# Side-chain substitutions in a minibinder against a PemK/MazF family toxin

The target is a PemK/MazF family toxin of a type II toxin-antitoxin system from Pedobacter, possibly a single domain of it.

Target sequence: MPAYKRGDVLLVYFPFSDDPNQSKLRPAVLLEDSIDDHIVVKCTKTDVSKYGPCIKVNKGSSEYEDMGLWEPTYISITETAELKKHDIHSYLGECPESLIDKIDELCEKHKKGN

Starting minibinder: GDEERAAIVEVLAAETDNLIKAGKLAEAKITLEKAQNIMMEVKAGIPDDPKYTGEEEQIIITLFDLQYRHKQAQ

Modelled complex:
Amino acid sequence: MPAYKRGDVLLVYFPFSDDPNQSKLRPAVLLEDSIDDHIVVKCTKTDVSKYGPCIKVNKGSSEYEDMGLWEPTYISITETAELKKHDIHSYLGECPESLIDKIDELCEKHKKGN
Amino acid sequence: GDEERAAIVEVLAAETDNLIKAGKLAEAKITLEKAQNIMMEVKAGIPDDPKYTGEEEQIIITLFDLQYRHKQAQ
């Protein structure tokens, strides 16, 4: 019973990289959905561009509104997580396909550029 | 301080919920935006890393829910 699809924007308990037993509730974009695992990429209000590749979602843009956002938002390409169903709180909206494609492109470049 | 601002946000969120249920969507948008702006002011200058308190977490959940419900009601 897949409740979600690739490109959905979800409110999730996103684990801290330095303490994965702890998490913070935040928006994330679903990149891959399976019965047991959900691969998401973090959305953050912090301008993380000096720490790694990211996509700024401009306030007032159609993407911003479609995604259900109301805070400043950066999609932090290097910050992905594997989540279980219980880590997902609720649905916020969706990304247009062009944005999903851009996220995938940047994620692939990051993996190759390690 | 932050506790007083959080209490104001909770009142505005409850008002927004009532306005959405009453179909008063323009008024709901105004009260929702007030709540969102206050919440952003409380968090201004705070790094994105601090874990929410239980009260803050519930407020964030409520504000995202209200935004979704308002959008769907339009």

All structures and outcomes here are computed predictions, and none has been confirmed by experiment.

## The binder's helices and their connecting loop

The first design combines Q36M and I61S. The binder's Gln36, in helix 2, rests against target Trp70, and its Ile61, in helix 3, against target Leu25 and His89. The design ranks far lower than the start, and no reliable complex is predicted. Serine probably leaves a hydrophobic surface uncovered, although either substitution could be responsible.

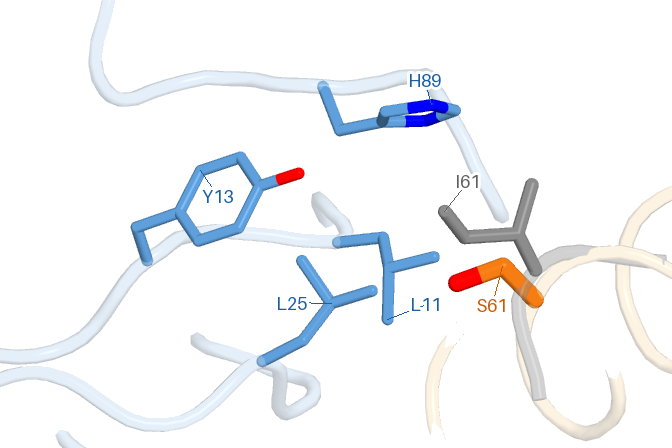
I61S, overlaid on the starting pose, with the old side chain gray, the new one orange and target Leu11, Tyr13, Leu25 and His89 blue. In every panel, a dashed line is a polar contact in that particular model; only those that persist from model to model count as bonds in the text.

The next design pairs D48M with K71E. Asp48, in the binder's loop, forms salt bridges and backbone hydrogen bonds with target Lys24 and Arg26, hydrogen-bonds to Thr44 and touches Lys45. Lys71, in helix 3, bonds to the backbone of target Glu65 and Asp66 and pairs with the latter's charge. A much weaker binder is expected, with no dependable binding mode. Both substitutions plausibly spoil charge complementarity, but their shares cannot be separated.

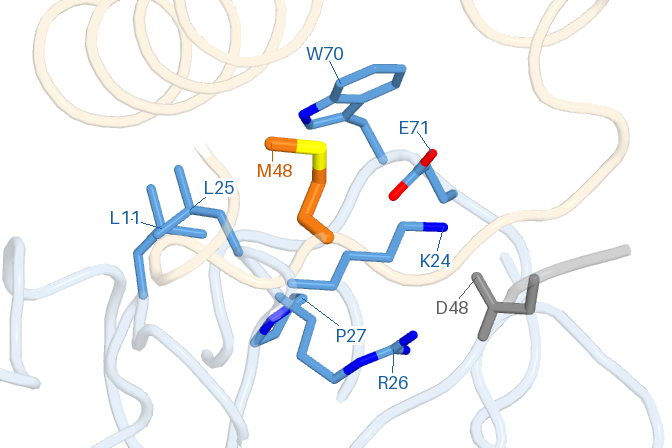
D48M, overlaid on the starting pose, near target Lys24, Leu25 and Arg26.

Y52Q replaces a loop tyrosine that lies against target Lys24 and Leu25. The design ranks about level with the start, which remains the running best. Glutamine keeps the Lys24 contact and hydrogen-bonds to the Leu25 backbone, while binder Glu57 gains a hydrogen bond to target Tyr13. These polar interactions may compensate for the lost ring.

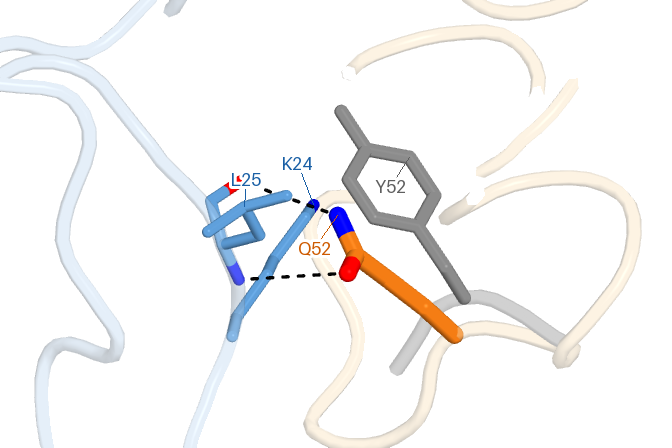
Y52Q beside target Lys24 and Leu25.

F64G removes a helix 3 ring nestled among target Leu11, Pro27, Trp70 and Leu92. Affinity is expected to fall sharply, and the binder can no longer be placed with confidence. Glycine presumably leaves this hydrophobic patch empty and also loosens the helix.

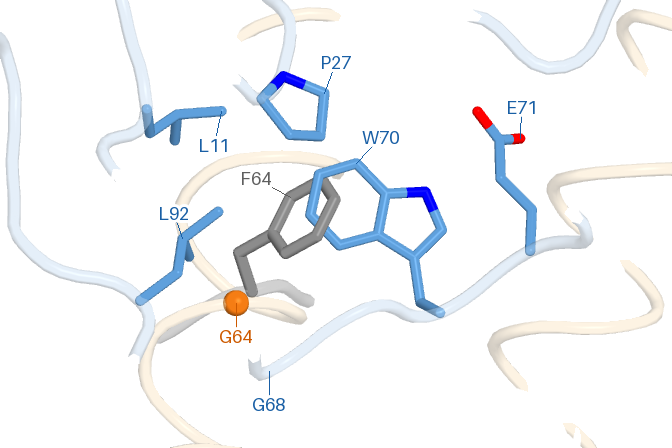
F64G amid target Leu11, Pro27, Trp70 and Leu92.

Y52H and L63I together alter the loop tyrosine beside target Lys24 and Leu25 and a helix 3 leucine touching target Trp70. This design ranks far lower. His52 retains only the Lys24 contact, and although Ile63 still reaches Trp70, binder Ile60 no longer does. Thinner coverage of both Leu25 and Trp70 may explain the loss, but neither substitution is isolated.

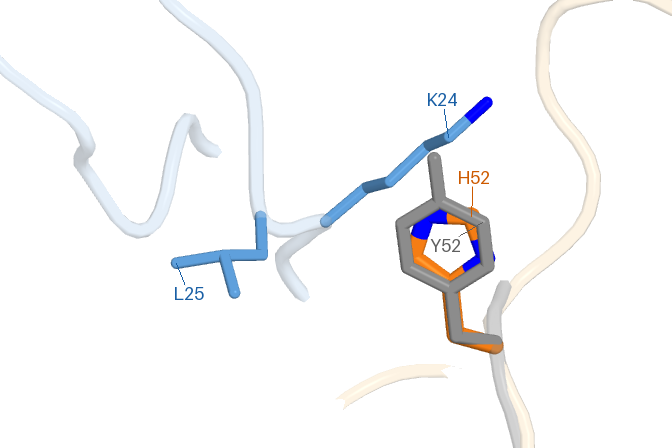
Y52H next to target Lys24 and Leu25.

## Helical positions facing target Glu71, Leu25 and Trp70

In helix 2, K43L replaces a lysine that leans on target Lys45 and forms a salt bridge with Glu71. The substitution is expected to reduce affinity greatly, and the modelled complex becomes uncertain. Leucine offers a hydrocarbon surface but no charge, which suggests that the ion pair matters.

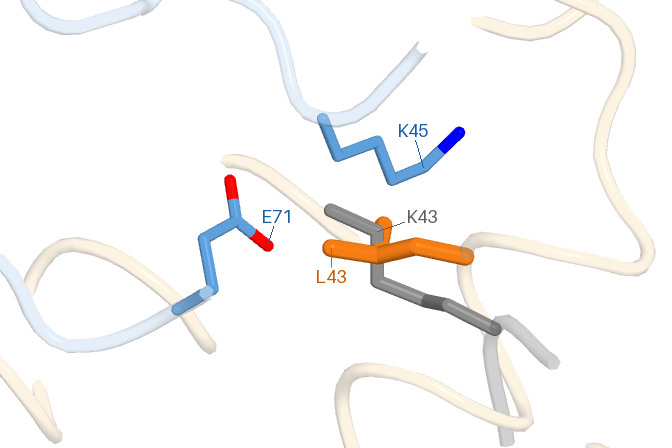
K43L with target Lys45 and Glu71.

I61K changes only the binder's isoleucine against target Leu25 and His89. The design ranks far below the running best and yields no trustworthy arrangement. A charged amine is probably costly to bury here, which would also fit the earlier design containing the polar Ser61.

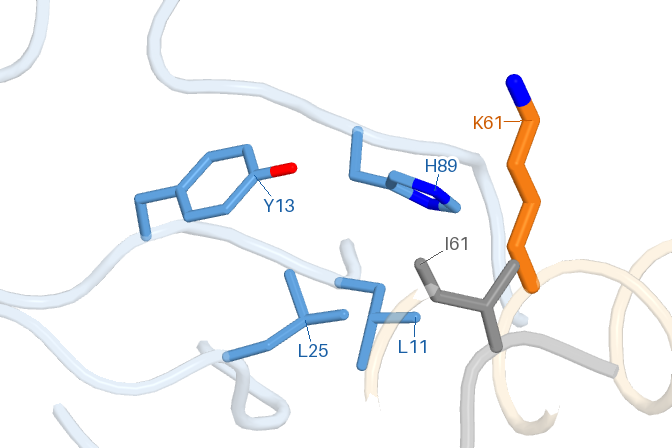
I61K facing target Leu11, Tyr13, Leu25 and His89.

Q36D shortens and charges the helix 2 glutamine that touches target Trp70. A far weaker binder is expected, and its position is unresolved. Aspartate may fall short of the indole ring, and it brings a negative charge near target Glu71. Neither idea would account for methionine, whose own effect in the first design remains unknown.

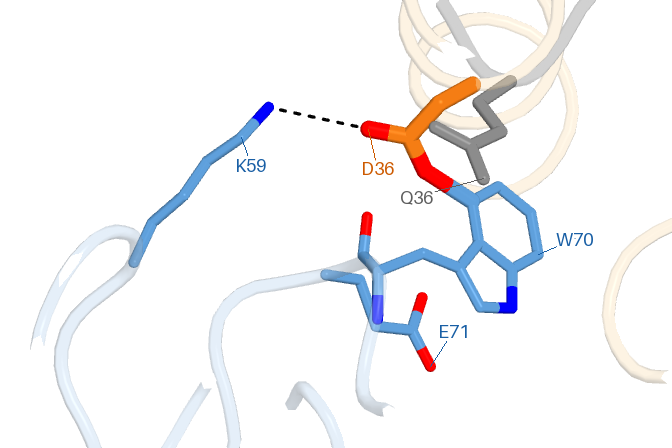
Q36D near target Lys59, Trp70 and Glu71.

With L63S, the binder's leucine against target Trp70 becomes small and polar. The design ranks much lower, without a credible predicted complex. Serine likely supplies too little nonpolar surface to cover the ring.

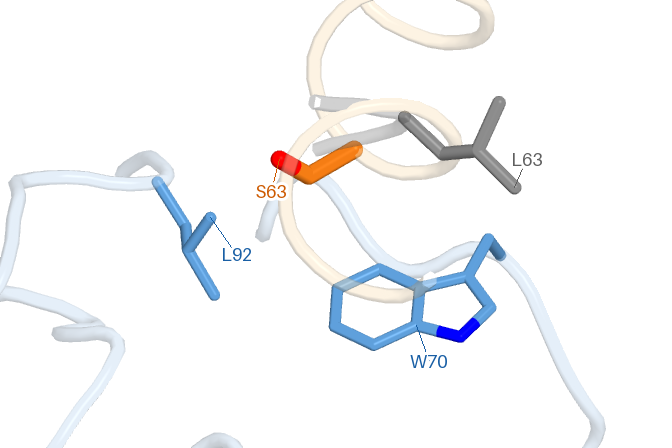
L63S with target Trp70 and Leu92.

L63R and F64Y change adjacent helix 3 residues, both touching target Trp70, with the phenylalanine also meeting Leu11, Pro27 and Leu92. The pair is expected to reduce affinity severely, and no binding mode emerges clearly. Either a new charge or a buried hydroxyl could disturb this hydrophobic surface.

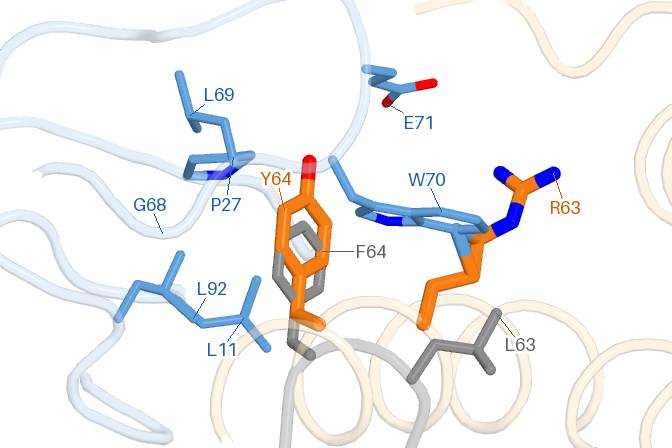
F64Y and L63R among target Leu11, Pro27, Trp70 and Leu92.

L63R is next made alone, again replacing the leucine beside target Trp70. It too ranks far lower and leaves the complex ill-defined. Arginine thus suffices for a large loss, and the effect of Tyr64 remains undetermined. Since both a small polar residue and a long charged one fare poorly, the position appears to need leucine's nonpolar shape.

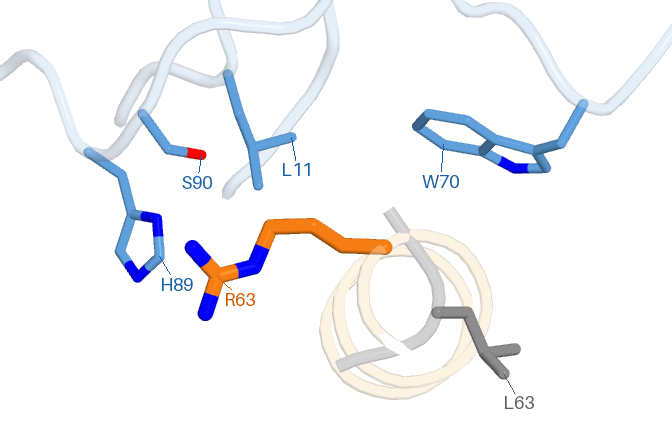
L63R near target Leu11, Trp70, His89 and Ser90.

## The target's Trp70 loop and the approach to helix 3

M40I and Q67H flank target Trp70 from different helices. The binder's Met40 touches Trp70 and Glu71, while its Gln67 touches Trp70 and hydrogen-bonds to the backbone of target Gly68 and Leu69. The design is expected to be a much stronger binder and becomes the running best.

Ile40 keeps the methionine's contacts and adds target Pro72. His67 retains the Leu69 bond and lies against Gly68 and Trp70. Elsewhere, binder Asp48 loses its salt bridge to target Lys24, and binder Ile60 leaves Trp70. Less flexible side chains may fit this target loop more snugly, though the credit belongs to the pair.

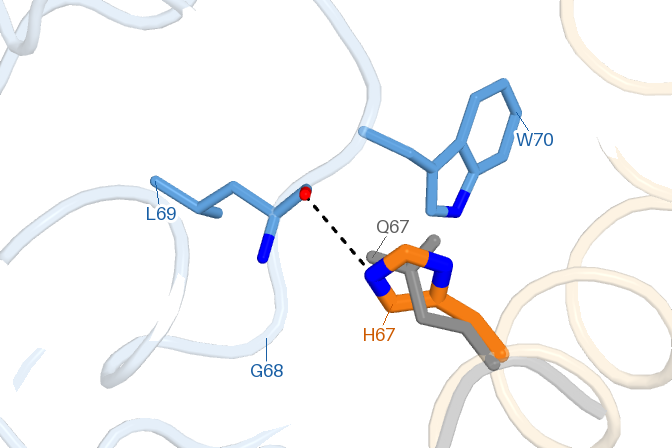
Q67H against target Gly68, Leu69 and Trp70.

G54P replaces a glycine at the start of helix 3 that has no lasting contact with the target. The design ranks higher and is carried forward. Proline makes no steady contact either, and binder Ile40 loses touch with target Glu71, so the contacts do not explain the gain. Proline often suits a helix's first turn and may stiffen the binder there.

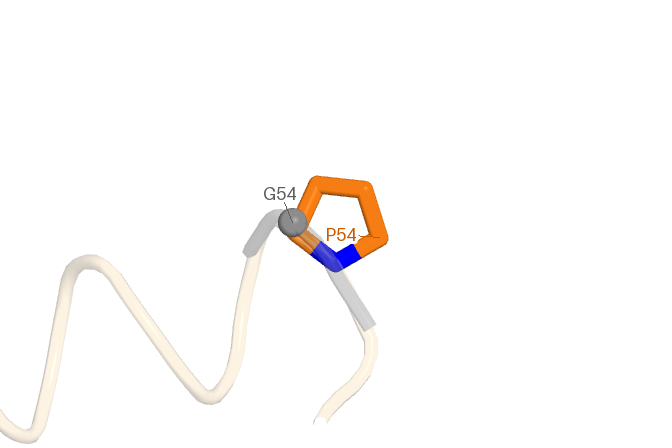
G54P, with no target residue close enough to be drawn.

M39W enlarges a helix 2 side chain resting on target Trp70. Predicted affinity is essentially unchanged, and Met39 is kept. The new ring also meets Trp70, and binder Ile60 returns to it, but binder Lys43 loses its salt bridge with target Glu71. These changes may cancel out.

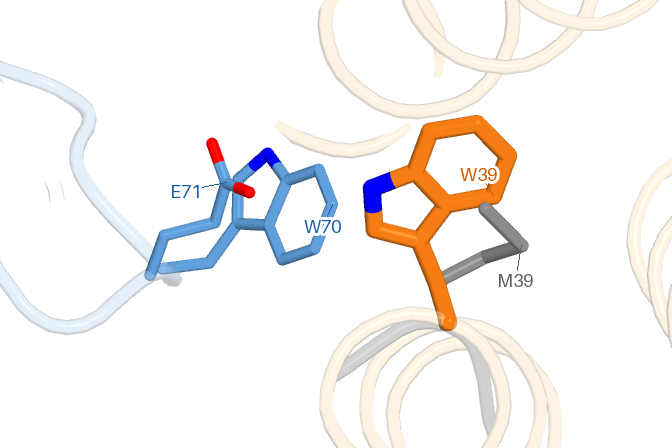
M39W beside target Trp70 and Glu71.

Y52G strips away the loop side chain covering target Lys24 and Leu25. The design is expected to be a far weaker binder, with no convincing placement. Since glutamine is tolerated, the need seems to be for a side chain that engages both target residues, whether aromatic or not. Glycine may also make the loop too mobile.

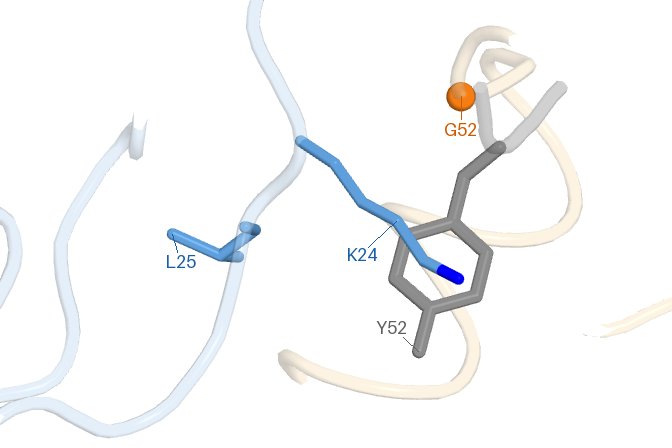
Y52G opposite target Lys24 and Leu25.

L63T puts threonine in place of the binder's leucine at target Trp70. It ranks far below the running best, and the prediction settles on no reliable complex. Threonine is shorter, partly polar and branched near the backbone, so it probably suits both the ring and the helix poorly. The design containing Ile63, which is similarly branched, is consistent with this reading.

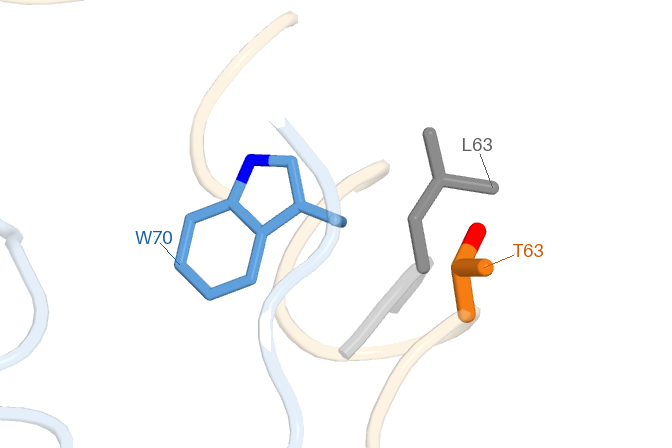
L63T next to target Trp70.

## Around target Lys24 and Lys45

P50E replaces a loop proline whose backbone hydrogen-bonds to target Lys24. The substitution is expected to enhance affinity and joins the running best. Glu50 keeps that bond, and the backbone of binder Pro47 now bonds to Lys24 too. Binder Ile40 regains target Glu71 and Ile60 meets target Leu25, while binder Lys43 loses a backbone bond to target Lys45 and Phe64 loses target Pro27. No new salt bridge appears, so the benefit may come from a resettled loop or a general attraction to this basic surface.

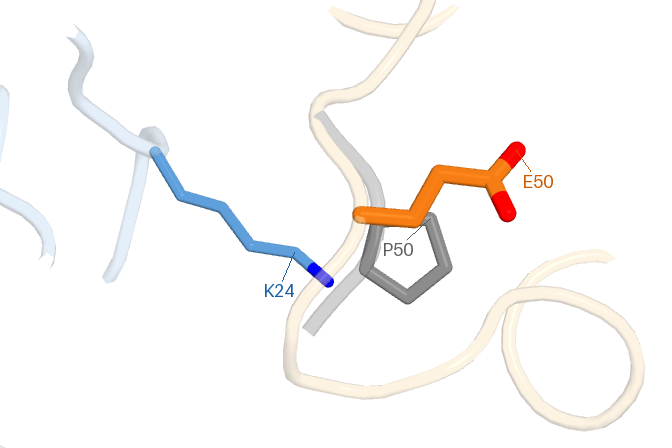
P50E beside target Lys24.

K43R is combined with H67I. The binder's Lys43 touches target Lys45 and pairs with Glu71, and its His67 meets target Gly68 and Trp70 while bonding to the Leu69 backbone. The design ranks lower and is not retained. Arg43 preserves the salt bridge and adds a Trp70 contact and a backbone bond to Lys45. Binder Ile60 shifts from target Leu25 to Trp70, and Phe64 regains target Pro27. Ile67 keeps the nonpolar contacts but loses the Leu69 bond, a plausible cause of the decline, although arginine is not tested separately.

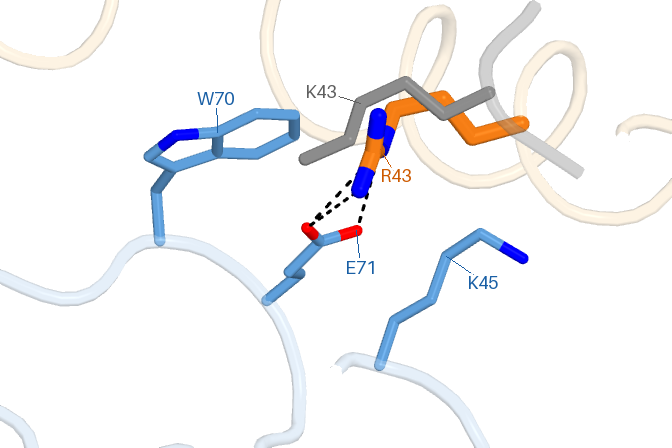
K43R with target Lys45, Trp70 and Glu71.

K51H and E57D alter a loop lysine, which touches target Phe16, Gln22 and Ser23 and hydrogen-bonds to Gln22, and a helix 3 glutamate lying against target Leu25. The design ranks about the same, and the running best stands. His51 keeps Phe16 and the Gln22 bond while trading Ser23 for Lys24, and Asp57 still reaches Leu25. The largely conserved contacts probably explain the tie.

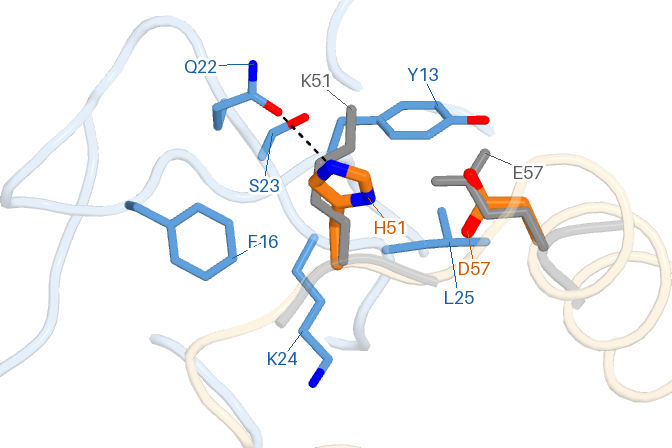
K51H and E57D near target Phe16, Gln22, Lys24 and Leu25.

## What the target asks of a binder

The best design overall carries M40I, P50E, G54P and Q67H. It ranks far higher than the start, and its interface is predicted with confidence.

Final sequence: GDEERAAIVEVLAAETDNLIKAGKLAEAKITLEKAQNIMIEVKAGIPDDEKYTPEEEQIIITLFDLHYRHKQAQ

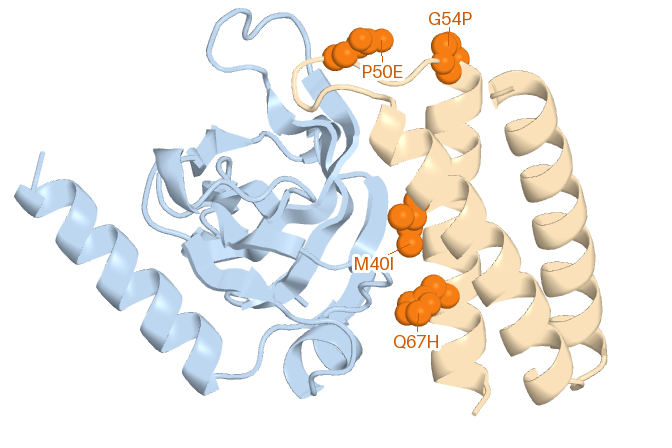
The final complex, with the target pale blue, the binder pale orange and side chains that differ from the start as orange spheres.

The predictions favor a binder that surrounds target Trp70 and covers the neighboring hydrophobic surface, using Leu63, Phe64 and a nonpolar residue such as Ile61. Around that tryptophan they prefer the binder's Ile40 and His67 as a pair, retain Gln36, and accept methionine or tryptophan at 39. Binder position 67 appears to need a hydrogen bond to the target's Leu69 backbone.

At the polar margins, they favor a positive charge at binder position 43, facing target Glu71, and support keeping Asp48 opposite target Arg26 and Lys71 near target Glu65, though these last two are only tested together. The binder's loop does well with Glu50 and with tyrosine or glutamine at 52, and helix 3 with Pro54. Positions 51 and 57 tolerate histidine and aspartate together.

The substitutions to avoid, according to the predictions, are glycine at 52 or 64, small polar or charged residues at 61 and 63, aspartate at 36, and leucine in place of the charge at 43.